Nanobody mutations at an interface with dephospho-CoA kinase

The target is dephospho-CoA kinase from Lactobacillaceae, and the binder is a 120-residue nanobody. All structures and outcomes here are model predictions, so experiments might show something different.

Target sequence: MTVILGLTGGIASGKSTVSRYLNEFGFPVVDADIIAREVVEPGTIGLQQIIATFSEAVLKADGHLNRQYLGRIVFGQSKELAKLTKITAPLIRETITKRLQLLKEKKASLIVLDVPLMFETGYDKLTDVTLLVEIPKELQLQRLMRRDQLTYTAALARINTQWPLAKKRALADVVIDNSGTVAQTKQQMLDFLKQNHFV

Starting nanobody: QVQLQESGGGLVQAGGSLRLSCAASGSIENIRRQGWYRQAPGKQRELLASITRKGLVYYADSVKDRFTISRDNAKNTVYLQINSLKPEDTAVYYCNSRGRDESGYGLEYWGQGTQVTVSS

Folding the sequences together gives this model.
């Protein structure tokens, strides 16, 4: 029986540490961020629809989507962001669904569905179990400030645009603490895998 | 609305075992996870074990070698087998159910609790 494990975490939580560790065991990872990039690559219907909506000005000279330029168009502009989301969300959902089905047909024991905004988008409904990678808010602020070279106020504003960790924790089935060492994070994940006979 | 009814508690000597049961009734279709908590006098309620609808389990470190959670889907009942009981395990044991409604808000339900008393 195939289990779909939903992996999520707040901004700067270090979710990728857990995702990579799961992949090292040989569990396939369906990564929503990677798929979001793929559905708008040259030659896709997604890119064609973005061009039809936002003009060819969104393209780089090599034909790839100018993500930085499009980001400036839609960031802080709710109507423009809604136009972009209307194009990309169905394509992303379709691709995720097809890949999950293909992996089930290959009889994978565990499939990792990696979605940063899993609860906000409702992708948890596709999963059998959800894991939240969590760190304390103060550590989250520090890591985000360092990573993105943001002031405290700017980093706090970014964190506050997502659902609060308490709300996510209430919805998650398992919480992985990533405030300590990488080894401590990996051990928590390994314990879950052993308890459920995946390893 | 979900109703949870615990049973199986009681008085037991140290080293003994009990099997706690939690029967769920009502609108159970939105329940994703069920679990067992305990609360000793003067202490905070602590999670012991949980189980998802597909049978995936989690155990707190304090009990992972002594307690086993399981479910019977036909009876909508979750069990906690508690072995090698110590006087420190004396507490009220609570069944909990969690899920998500159609609007996306979290749902949480508690049973009334069943007393487990372990004599030395």

Numbering runs sequentially along each chain, without an antibody scheme. In the starting design, CDR1 residues Arg32 and Arg33 form salt bridges with target Asp173. In CDR2, Lys54 pairs with target Asp128, Leu56 rests on target Val3, Val129, Asn196 and Phe198, and Val57 and Tyr59 lie against target Gln195. From CDR3, Arg100 reaches target Phe119, Asp124 and Leu171. Every mutation is in the nanobody, and each mutant is built on and compared with the current lead, initially this design.

1. R100N underperforms in silico by a wide margin. Arg100 has a salt bridge to target Asp124, a hydrogen bond to the Phe119 backbone and packing against Leu171, whereas the short, neutral asparagine only grazes Lys125. Binder Arg32 also loses its salt bridge, and new hydrogen bonds from binder Ser50 and Tyr58 apparently cannot compensate.

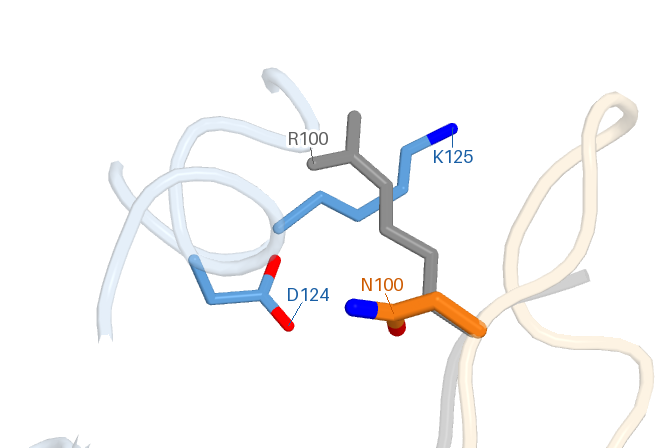
R100N near target Asp124 and Lys125, with the old binder overlaid on the new pose (old side chain gray, new orange, target blue). Each close-up shows one of several predicted models, with close polar atoms joined by dashes; a bond that most other predictions lack is treated as absent in the text.

2. L56W+V57A+R100Q badly underperforms in silico. The model finds no reliable placement for the nanobody. Extra bulk at 56, a trimmed side chain at 57 and lost charge at 100 could each contribute.

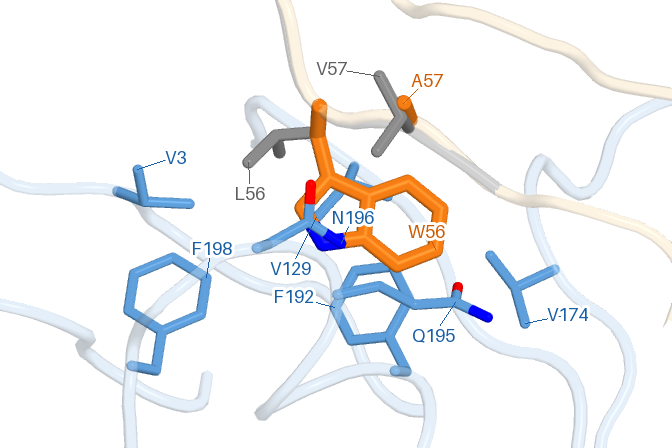
L56W+V57A overlaid on the earlier pose, near target Val3, Val129, Gln195 and Phe198.

3. L56I outperforms the starting design in silico and becomes the current lead. Isoleucine keeps the contacts with target Val3, Val129 and Phe198, and trades polar Asn196 for Phe192. Its branch sits closer to the backbone than leucine's, which may suit the shape of this hydrophobic patch.

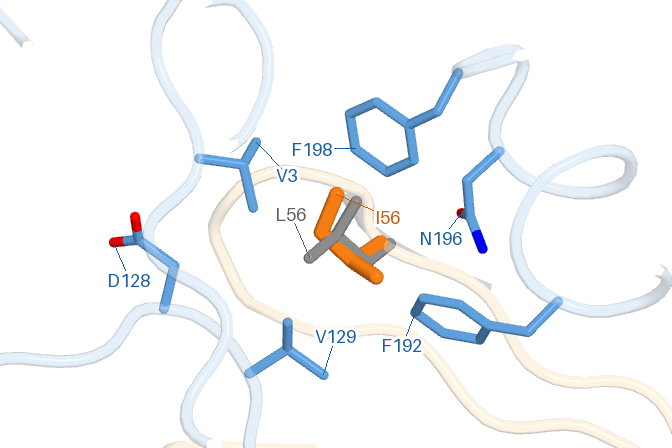
L56I among target Val3, Val129, Phe192, Asn196 and Phe198.

4. With R33W, the mutant heavily underperforms in silico. In the current lead, Arg33 merely packs against target Asp173. Tryptophan does the same and adds a hydrogen bond to that residue's backbone, while binder Thr52 and Arg98 also gain contacts. These gains leave the drop unexplained.

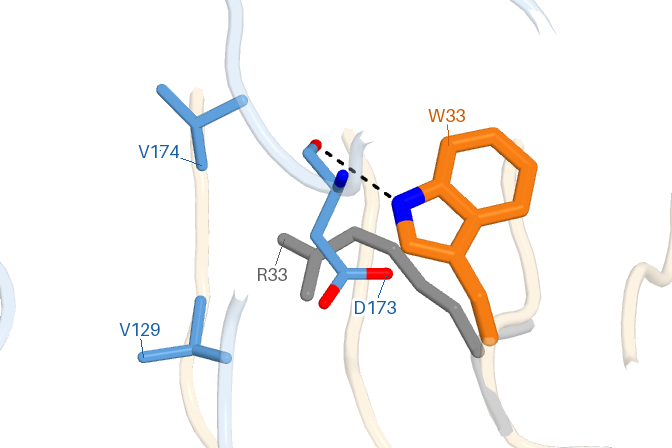
R33W beside target Val129, Asp173 and Val174.

5. E108F underperforms in silico, and the gap is large. Glu108 in CDR3 has no persistent target contact, while phenylalanine reaches target Ala170. Meanwhile, binder Arg100 gives up its packing on target Leu171 and picks up Lys125, so the new ring may be disturbing a more valuable interaction.

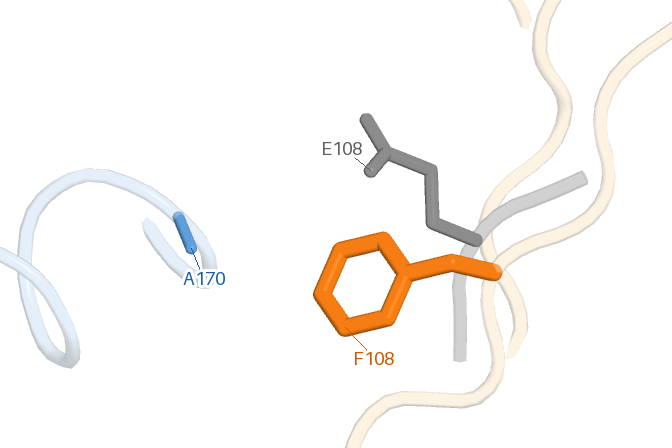
E108F next to target Ala170.

6. I56R sharply underperforms the current lead in silico. The packing of Ile56 against target Val3, Val129, Phe192 and Phe198 gives way to a complex with no dependable pose. A long, charged side chain is probably a poor match for these nonpolar neighbors.

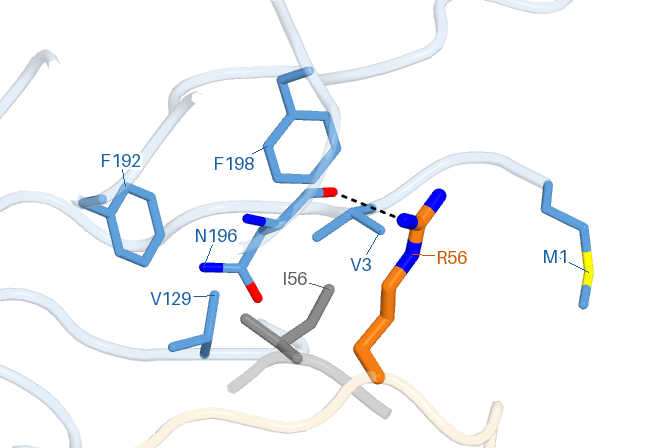
I56R with target Val3, Val129, Phe192 and Phe198.

7. K54V+V57T+Y58Q underperforms in silico. Val54 still touches target Asp128 but cannot keep lysine's salt bridge. Thr57 replaces packing on target Gln195 with a hydrogen bond, and Gln58 contacts target Val174 as tyrosine does. Binder Lys64 loses a salt bridge to target Asp191, although binder Asp61 also escapes that residue's like charge. No single mutation can be blamed.

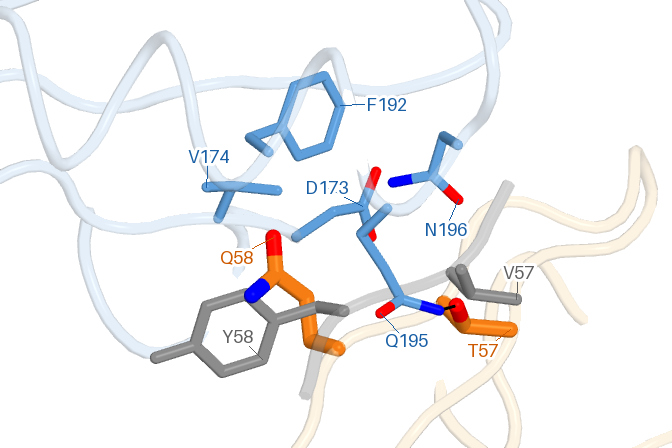
V57T+Y58Q near target Val174, Gln195 and Asn196.

8. I56V+V57A+R98Y roughly matches the current lead in silico and is not carried forward. The smaller Val56 loses target Phe198, and Ala57 loses Gln195 but retains the backbone hydrogen bond to Asn196. Tyr98, like arginine, only brushes the target. Binder Arg33 gains hydrogen bonds to the backbone of target Ala170 and Leu171 while Arg100 loses its bond to Phe119, so gains and losses may cancel.

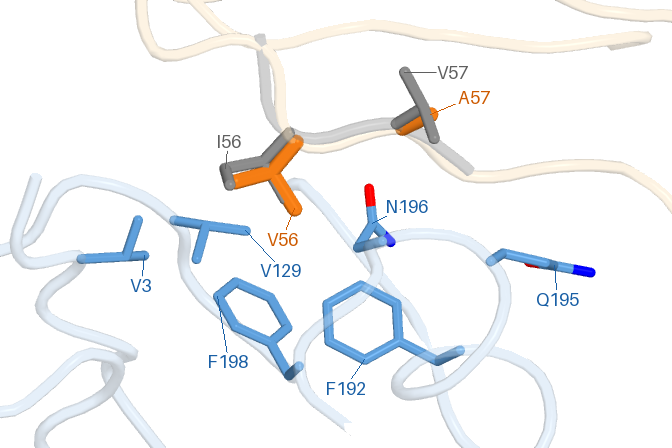
I56V+V57A against target Val3, Val129, Phe192, Gln195 and Phe198.

9. I56F underperforms by a long way in silico. Phenylalanine keeps target Val3 and Phe198 and touches Asn196, but loses Val129 and Phe192. The pose shifts, costing binder Arg32 and Arg100 a hydrogen bond each. The ring seems too bulky to sit where isoleucine does, hydrophobic though it is.

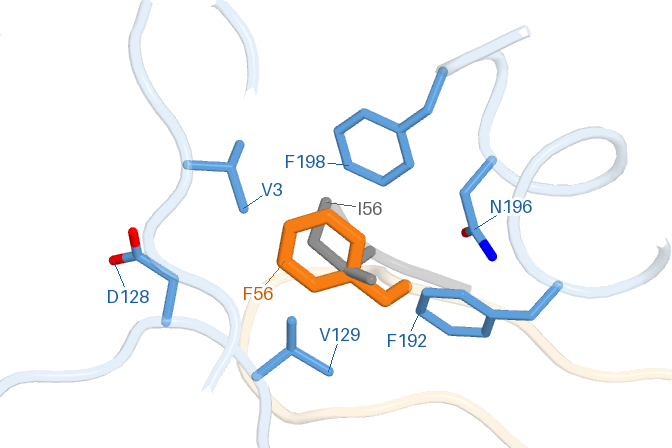
I56F amid target Val3, Val129, Phe192, Asn196 and Phe198.

10. For R100H, the result is severe underperformance in silico. Arginine's contacts with target Phe119, Asp124, Trp163 and Leu171 all disappear, leaving histidine against Lys125. Like asparagine, histidine is shorter and mostly uncharged, suggesting that this site needs reach, positive charge or both.

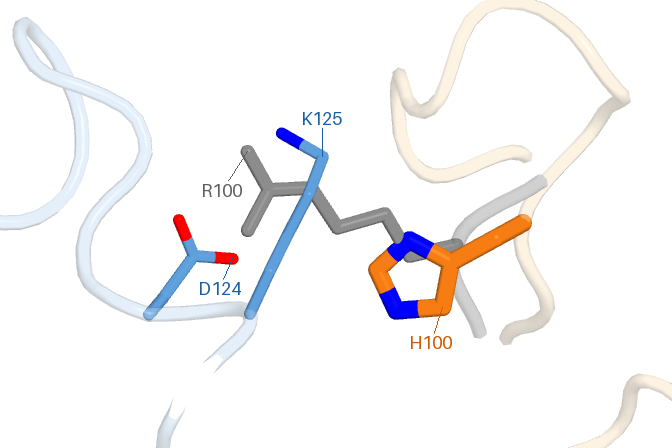
R100H near target Asp124 and Lys125, with the old binder overlaid on the new pose.

11. R33W+K54V+Y105D outperforms in silico, and all three mutations enter the current lead. Trp33 again adds a hydrogen bond to the target Asp173 backbone, and Val54 touches target Asp128 without the salt bridge. Position 105 has no lasting contact as either tyrosine or aspartate. Binder Thr52 gains packing on target Val129 and Asp173, and Ile56 adds Asn196. Since R33W alone and the earlier mutant containing K54V both underperform, the benefit may depend on the combination, and none of the three earns individual credit.

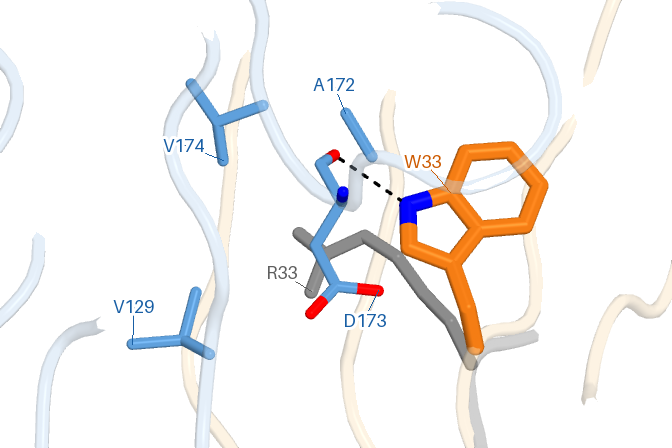
R33W with target Val129, Ala172, Asp173 and Val174.

12. V57P+Y59H+R98Y greatly underperforms in silico. No trustworthy pose emerges. In the current lead, Val57 and Tyr59 pack on target Gln195, and the Val57 backbone hydrogen-bonds to Asn196. Proline lacks an amide hydrogen and could disrupt that bond, but its effect is not isolated.

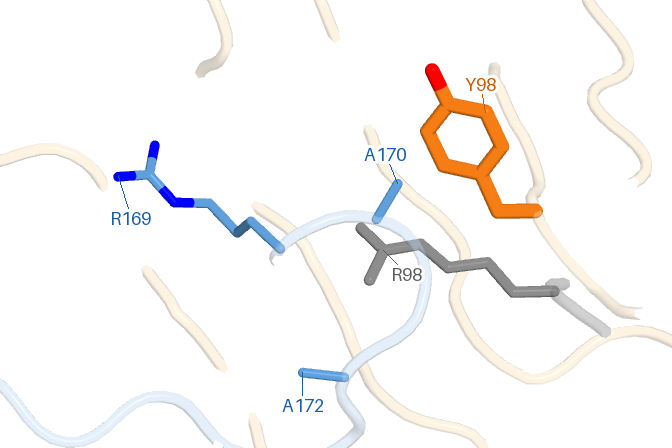
R98Y near target Arg169, Ala170 and Ala172.

13. In silico, V57T+Y59W+R100H underperforms by a large margin. The model cannot settle on a binding position. Removing Arg100 from target Asp124 is a plausible cause, given R100H alone, though the two changes beside target Gln195 may contribute.

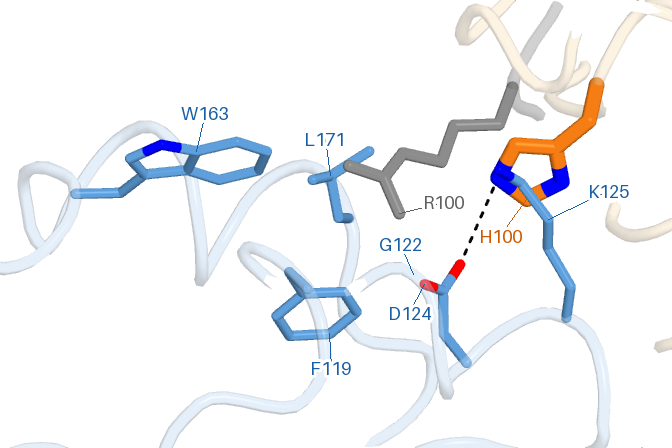
R100H with target Phe119, Asp124, Lys125, Trp163 and Leu171.

14. R32Q strongly underperforms in silico. Arg32 hydrogen-bonds to target Thr127 and the Asp124 backbone and forms a salt bridge with Asp173, while glutamine holds no stable contact. Binder Arg100 also loses its hydrogen bond to target Phe119. A neutral amide apparently cannot replace the charge and multiple hydrogen-bond donors of arginine.

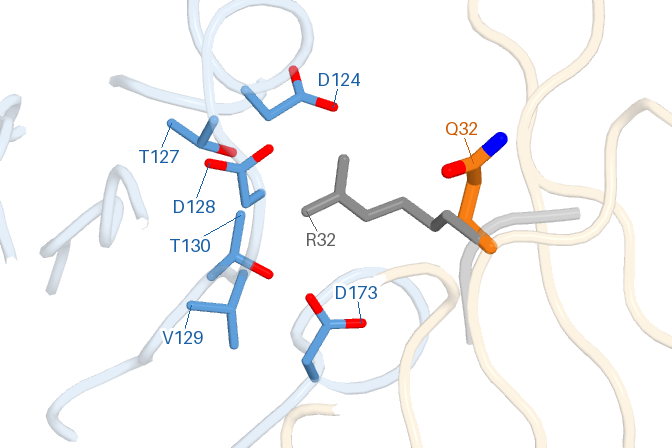
R32Q near target Asp124, Thr127 and Asp173.

15. R32Y+R100I+E102W drastically underperforms in silico. The predicted pose becomes unreliable. Both arginines that pair with target aspartates are gone, consistent with the losses from replacing either alone. Glu102 only skims target Lys125, and the effect of tryptophan there cannot be separated out.

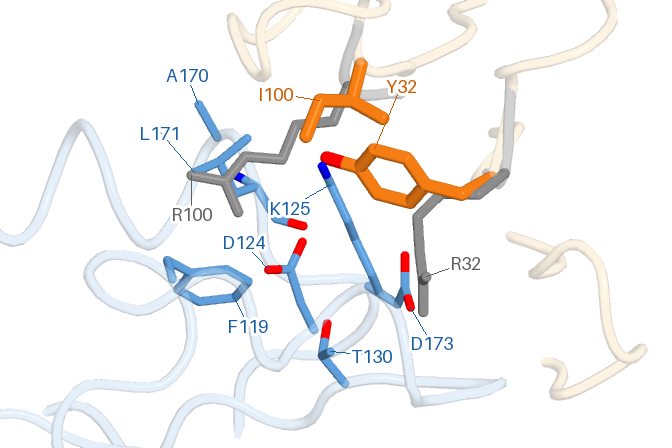
R32Y+R100I overlaid on the earlier pose, near target Phe119, Asp124, Leu171 and Asp173.

The best design overall is mutant 11, carrying R33W+K54V+L56I+Y105D. It far outperforms the starting design in silico and has a confidently predicted interface.

Final nanobody: QVQLQESGGGLVQAGGSLRLSCAASGSIENIRWQGWYRQAPGKQRELLASITRVGIVYYADSVKDRFTISRDNAKNTVYLQINSLKPEDTAVYYCNSRGRDESGDGLEYWGQGTQVTVSS

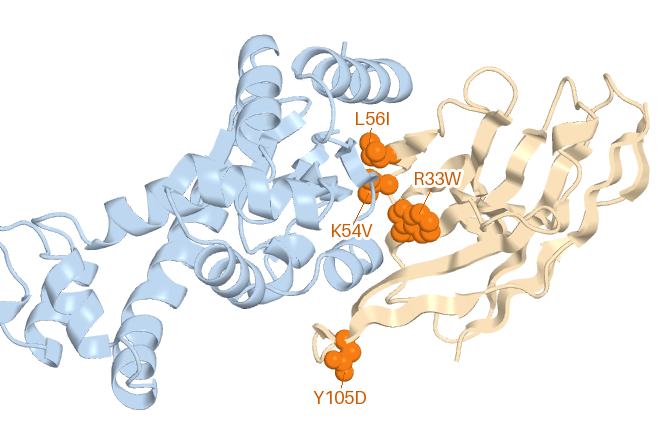
The final complex, with the target pale blue, the binder pale orange and side chains that differ from the start as orange spheres.

For this target, the predictions favor two arginines and a compact hydrophobic side chain. Binder Arg32 engages target Thr127 and Asp173, while Arg100 pairs with target Asp124 and packs on Phe119 and Leu171. Every mutant replacing either arginine underperforms heavily. At binder position 56, isoleucine is the preferred fit for target Val3, Val129, Phe192 and Phe198, with valine tolerated in one combination.

Around these, the best design keeps the Val57 backbone bond to target Asn196, Tyr58 on target Val174 and Tyr59 on target Gln195. Trp33, Val54 and Asp105 are favored as a set. The predictions argue against aromatic bulk or arginine at 56, phenylalanine at 108 and shorter, neutral residues at 32 or 100. They also caution against treating an added contact as an improvement in itself.